# A minibinder at the surface of an Arthrobacter DUF6968 protein

The target was a DUF6968 domain-containing protein from Arthrobacter, possibly a single domain of it. Its site spanned helices, a short strand and neighboring loops, and was approached by a helical minibinder of 72 residues.

Target sequence: MSSTYEFAATAIIGSRTLHTPSGREVTIDLCAPERMPDAPNDWFCAYRIAGLEDNMIEGRALGIDALQALSLALVQVGDKLEADSTRLTFLEQDDLMLPTISTLDRQPLERLARNSSAIE

Starting binder: SPDDEEADLFTPAGQQMRQKAYYIIQLAESKRARGKEPSPEVREAARLARRYLEEGLIRDRLRIEELLRQAQ

Structure prediction before any mutation:
Amino acid sequence: MSSTYEFAATAIIGSRTLHTPSGREVTIDLCAPERMPDAPNDWFCAYRIAGLEDNMIEGRALGIDALQALSLALVQVGDKLEADSTRLTFLEQDDLMLPTISTLDRQPLERLARNSSAIE
Amino acid sequence: SPDDEEADLFTPAGQQMRQKAYYIIQLAESKRARGKEPSPEVREAARLARRYLEEGLIRDRLRIEELLRQAQ
């Protein structure tokens, strides 16, 4: 009935405000994880990043349970913010205190990524 | 058969692989978010991970497990 795997402002469970060098606000909104409507044993977690670009960035992560979907959603946000050329701060610090794929503690997956990237 | 293969998803090994599959897919997506194409190995692992999540094919789980062992 609802669109699959989409951001819904009524489902926001957490937010963070970051700042550009000019002081403009960049807002992260994270939604409560939900069961996927077409895969009832799996979950999605939607998010939105506003103020970084002219258009709002929306996305979602999938997982085997609510916690995996939520964790991977935060990683997607961290990865997108790290990849953006805009320098951002959180509490006036350059460390945004968000996970990225490189900070995951699953070493075999990290080793696969590092070995592939080293081959140029 | 498809019924037998979907049952693999619900075994302990299958559940562990489903968890890894979501991480592998995220790894490929993180490379693309940074404007880079994932390596052939990461692309293959992600393709198999997506298919395993949809179809539960035991051969895909075994192949992903082999790729992870080779990365160690």

Every structure and effect on binding described here was predicted by computation, not measured. Each variant was compared with the parent sequence, the best binder up to that point. Residues belong to the binder unless assigned to the target.

## The end of the first helix and the adjoining loop

A33E replaced a first-helix alanine that only grazed target Ala83. The predicted stability of the complex was essentially unchanged, and the change was set aside. Glu33 formed a salt bridge with target Lys80, but exposed ion pairs often barely repay the cost of shedding water.

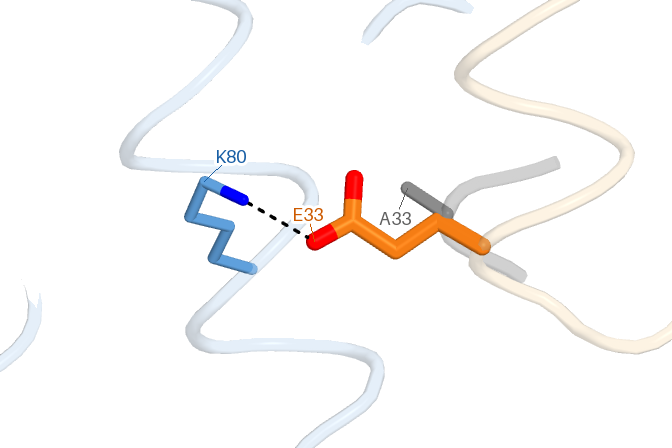
A33E near target Lys80, with the old side chain gray, the new one orange and target residues blue. The close-ups each come from a single predicted structure, whose polar contacts are dashed; a bond that most other predictions lack is treated as absent in the text.

K36E reversed the charge of a loop residue with no steady target contact. In the model it probably enhanced recognition, and the variant became the parent sequence. Glu36 made no steady contact either, so any benefit may have come from longer-range electrostatics.

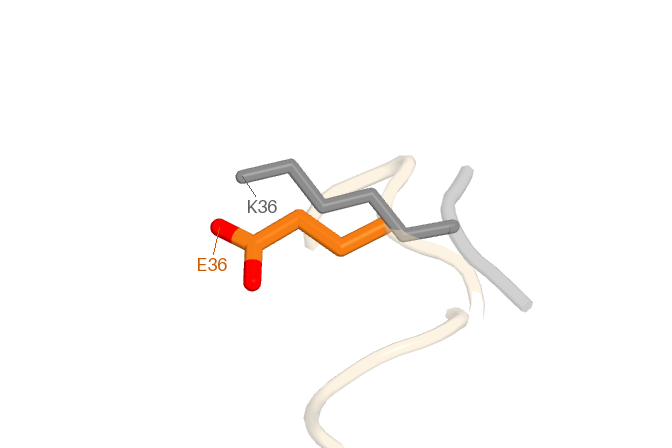
K36E, with no target residue close enough to draw.

## The first and third helices

R18T and L68F came together. In the first helix, Arg18 lay against target Pro40 and Ile64 and paired with target Asp42; in the third, Leu68 had no steady contact. The variant was predicted to be a far weaker binder and had no reliable docking position. Threonine lacks arginine's reach and charge, a plausible cause, although the bulkier Phe68 may have contributed.

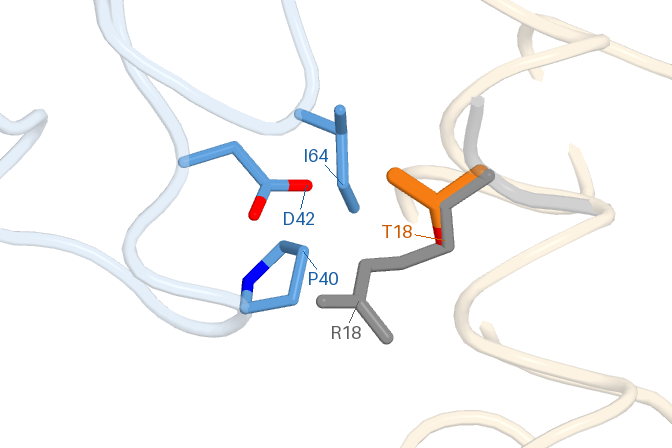
R18T overlaid on the parent's pose, beside target Pro40, Asp42 and Ile64.

K20Y and R34N altered two first-helix residues: Lys20, without a steady contact, and Arg34, salt-bridged to target Asp79 and Glu82. The pair destabilized the modelled complex. Tyr20 hydrogen-bonded to target Arg111 and met target Leu112, but Asn34 scarcely reached the two acids, and the binder shifted. The lost salt bridges may have outweighed the gains.

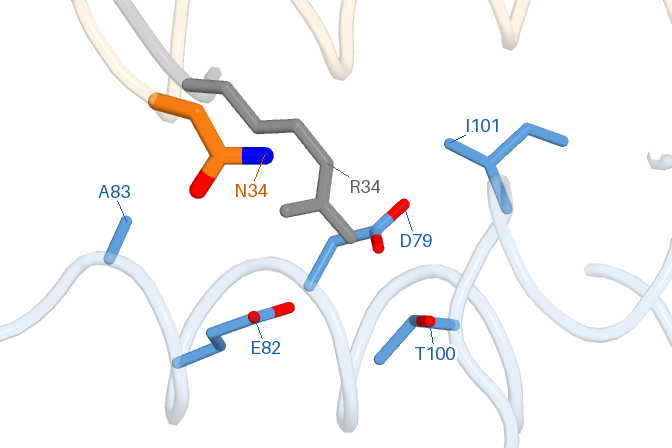
R34N near target Asp79, Glu82 and Ala83.

Q26F and S30D replaced two first-helix hydrogen bonders. Gln26 bonded to target Gln76 and touched target Leu72, while Ser30 bonded to target Asp79 and touched target Ile101. Predicted recognition remained about the same, and the parent sequence stayed. Phe26 nestled among target Leu72, Val75, Gln76 and Ile101, whereas Asp30 faced the like charge of target Asp79. As the binder shifted, Glu29 paired with target Arg60. Gains and penalties may have cancelled.

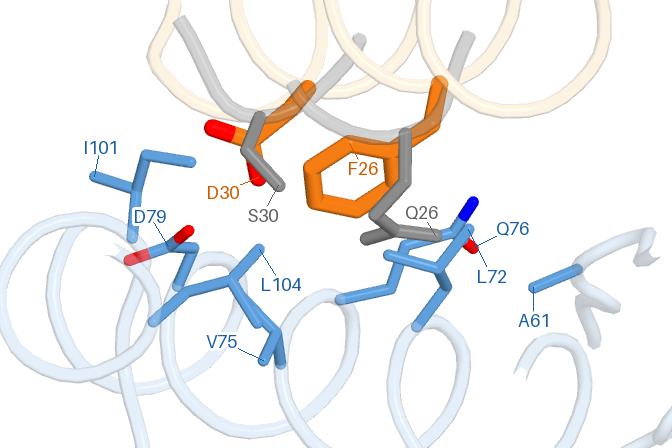
Q26F and S30D among target Leu72, Val75, Gln76, Asp79 and Ile101.

I24L and L68I exchanged isomers in the first and third helices, where neither residue had a steady contact in this parent. The result was a weaker predicted binder. Both new side chains reached target Leu112, and Ile68 also met target Ala113, while Tyr22 lost touch with target Gln68. The added contacts did not explain the decline; altered packing between the binder's helices was one possibility.

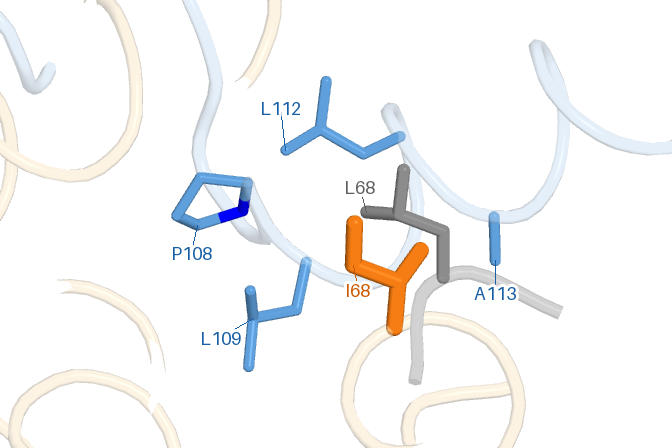
L68I near target Leu109, Leu112 and Ala113.

E41L in the second helix accompanied L62Q in the third; neither original residue steadily touched the target. The computed complex was greatly destabilized, with no dependable placement of the binder. Lost contacts offered no explanation, but a polar glutamine replacing leucine may have disturbed the binder's own fold.

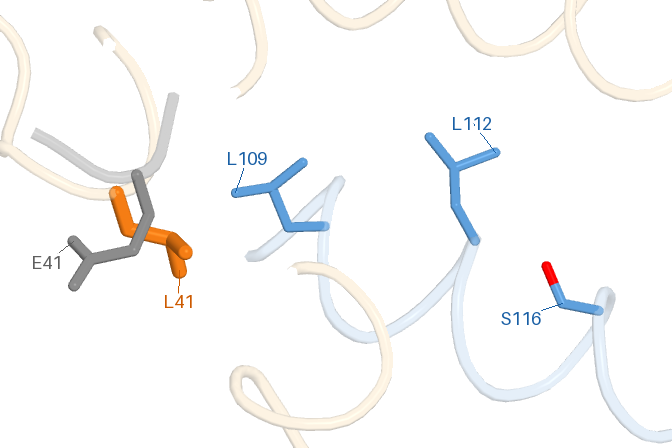
E41L near target Leu109, Leu112 and Ser116.

L27S and A71N changed first-helix Leu27, which rested on target Ile101 and Leu109, and third-helix Ala71, which then had no steady contact. According to the model, recognition was probably severely impaired, and the binder's position became uncertain. Serine could hardly cover that hydrophobic patch, though Asn71 may have shared the blame.

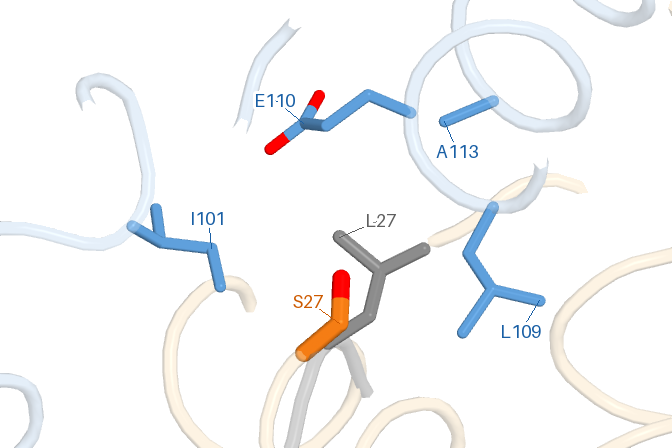
L27S overlaid on the parent's pose, near target Ile101, Leu109 and Ala113.

## The N-terminal loop and nearby helix positions

F10Y was combined with A33E. Loop residue Phe10 rested on target Pro40, and Ala33 again grazed target Ala83. The variant was a stronger predicted binder and became the parent sequence. Tyr10 kept the ring-against-proline contact, Glu33 paired with target Lys80, and Ala71 gained target Leu109. The earlier neutrality of A33E pointed toward Tyr10 or the combination, but that comparison had used a different parent.

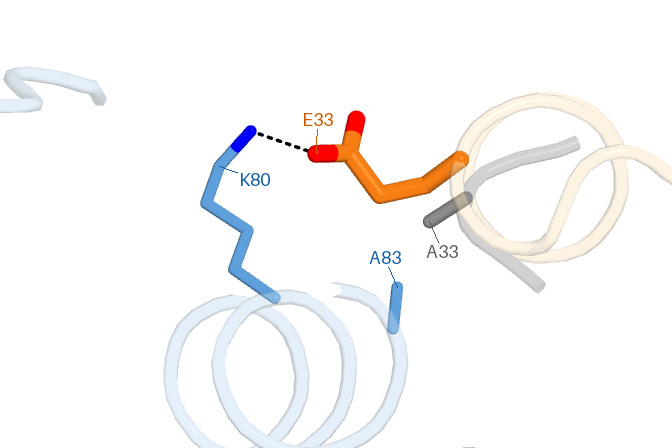
A33E beside target Lys80 and Ala83.

Y10H and E36K replaced the tyrosine on target Pro40 and returned the noncontacting Glu36 to lysine. Together they strongly destabilized the predicted complex. Neither new residue held a steady contact; Arg18 also lost target Pro40, and Leu68 and Ala71 lost target Leu109. The smaller, more polar histidine probably suited proline less well, and undoing the favorable K36E likely added to the loss.

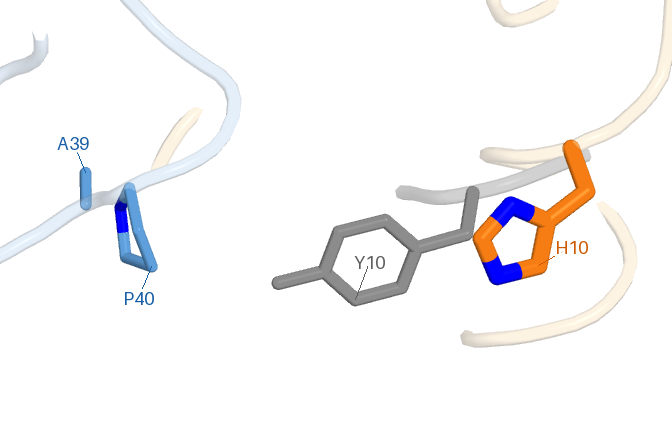
Y10H near target Ala39 and Pro40.

Q15R and I58V changed first-helix Gln15, which lay on target Ile64, and third-helix Ile58, which had no steady contact. The model indicated probably enhanced recognition, and both were carried forward. Arg15 still lay on target Ile64, as its long aliphatic stem allowed, and Val58 remained off the interface. Leu27 gained target Ala113 while Ala71 lost target Leu109. These small differences credited neither change individually.

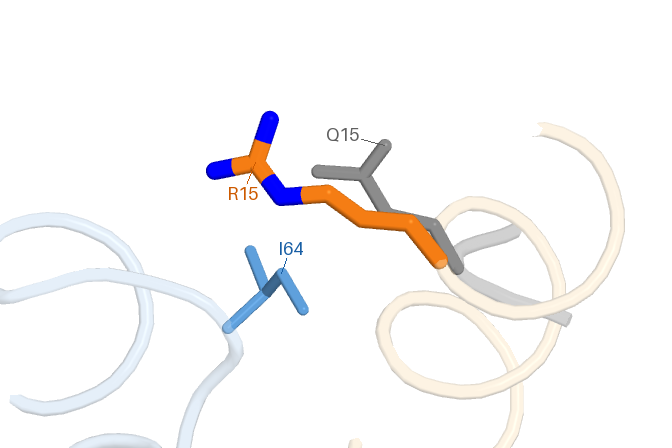
Q15R against target Ile64.

Y10D alone exchanged the ring on target Pro40 for a short acid. It left a weaker binder in the prediction. Asp10 hardly reached the proline, the binder shifted, and Leu27 and Ala71 lost target Ala113 and Leu112, respectively. A broad aromatic face appeared to help seat this loop.

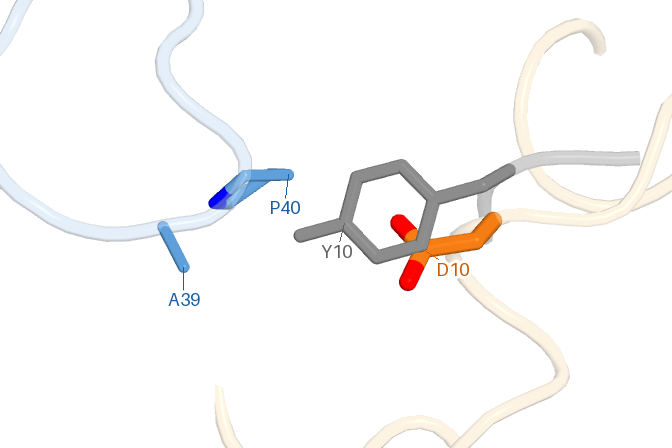
Y10D near target Ala39 and Pro40.

## The helical faces and their margins

A13E and Q70L altered first- and third-helix positions without steady target contacts. The modelled complex was about as stable as before, and neither was kept. Neither new side chain engaged the target, which probably explained the tolerance, although Leu27 lost target Ala113.

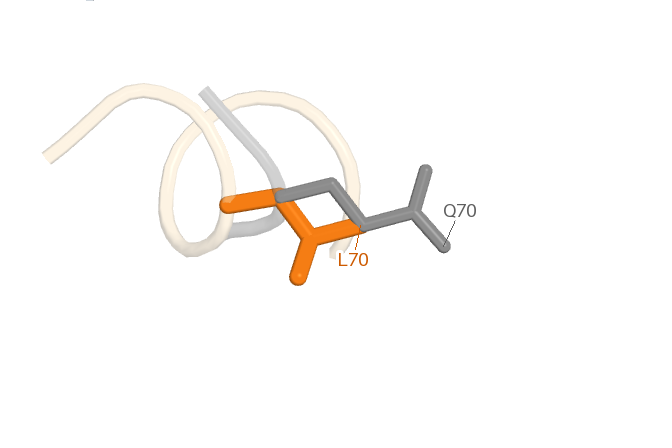
Q70L, with no target residue close enough to draw.

R15V and Y22K changed Arg15, on target Ile64, and first-helix Tyr22, which hydrogen-bonded to target Asp42 and lay across target Leu62, Gly63 and Ile64. Predicted recognition was probably greatly impaired, and no trustworthy arrangement emerged. Lysine could in principle pair with the acid but offered no flat ring for the strand. Shortening residue 15 may also have mattered.

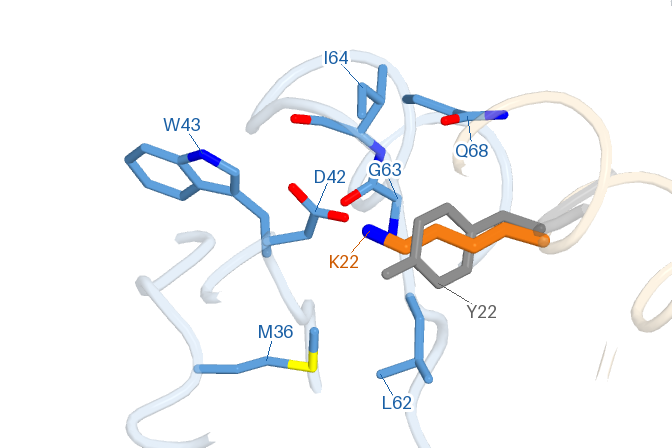
Y22K overlaid on the parent's pose, near target Asp42, Leu62, Gly63 and Ile64.

E6H and E41L replaced loop residue Glu6, which brushed target Ala39, and Glu41, which now brushed target Leu112. The variant was expected to bind about equally well and was not retained. His6 made no steady contact, and Leu41 only skimmed target Leu109. This tolerance made L62Q the likelier cause of the earlier decline involving E41L.

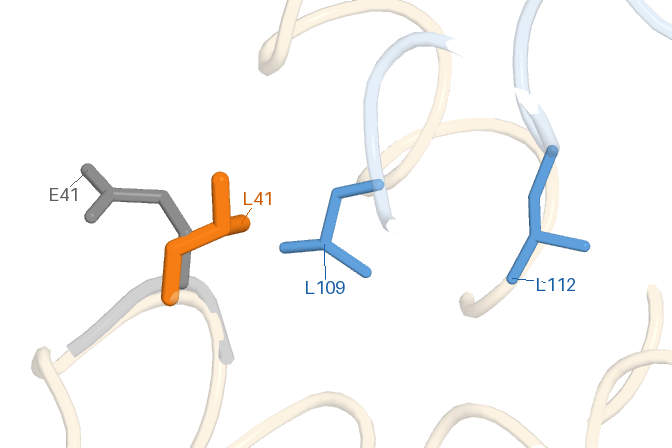
E41L near target Leu109 and Leu112.

Y22F removed only the hydroxyl of the tyrosine bonded to target Asp42. The predicted complex was greatly destabilized. Phe22 retained the ring's packing partners and added target Gln68, but the hydrogen bond was gone and the binder shifted. The hydroxyl apparently fixed the binder's position in a way that packing alone could not.

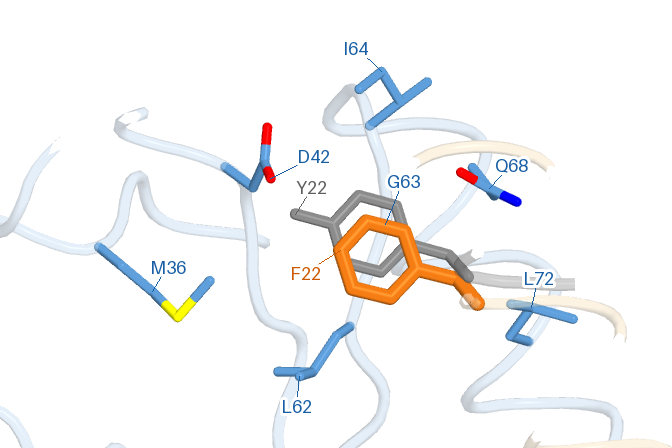
Y22F among target Asp42, Leu62, Gly63, Ile64 and Gln68.

S30R enlarged the serine that bonded to target Asp79 and touched target Ile101. In the model it probably impaired recognition. Arg30 contacted target Gln76, Asp79 and Ile101 but formed no salt bridge and approached the positive target Lys80, against which Glu33 no longer packed. Crowding and repulsion were plausible causes.

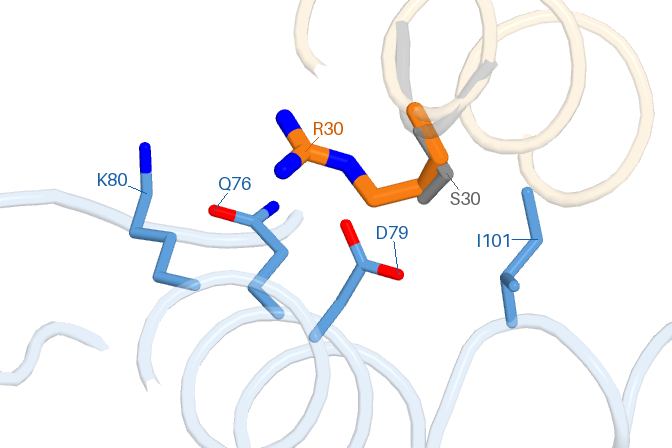
S30R among target Gln76, Asp79, Lys80 and Ile101.

## The interface as a whole

The best design carried F10Y, Q15R, A33E, K36E and I58V. It was predicted to bind far better than the starting binder, with a confidently modelled interface.

Final binder: SPDDEEADLYTPAGRQMRQKAYYIIQLAESKRERGEEPSPEVREAARLARRYLEEGLVRDRLRIEELLRQAQ

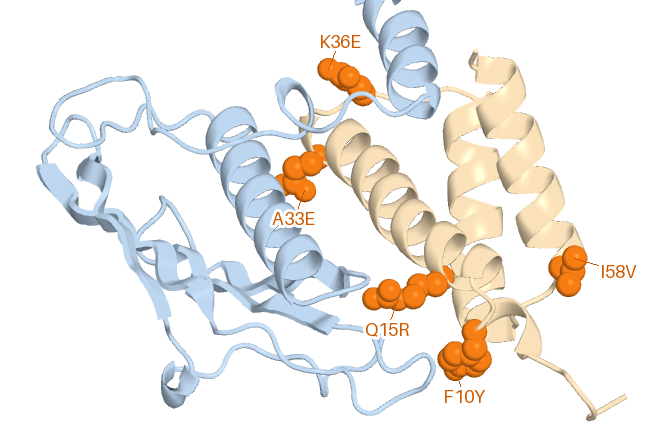
The final complex, with the target pale blue, the binder pale orange and side chains differing from the start as orange spheres.

The predictions favored an interface carried mainly by the first helix. The clearest preference was for Tyr22, with its ring across target Leu62 to Ile64 and its hydroxyl on target Asp42. They also favored a large aromatic residue at position 10 against target Pro40, glutamate over lysine at 36, and a small hydrogen-bond donor at 30 beside target Asp79.

Less direct evidence, from paired changes, favored Arg18 for target Asp42, Arg34 for target Asp79 and Glu82, a long side chain at 15 over target Ile64, and hydrophobic Leu27 against target Leu109 and Ala113. Leu68 and Ala71 completed that nonpolar patch, while Glu33 complemented target Lys80 with little predicted benefit alone.

The changes to avoid, by these predictions, were removing the Tyr22 hydroxyl, shortening the salt-bridging arginines, placing arginine at 30, and making Leu27 or Leu62 polar. Additional contacts alone did not reliably improve predicted binding.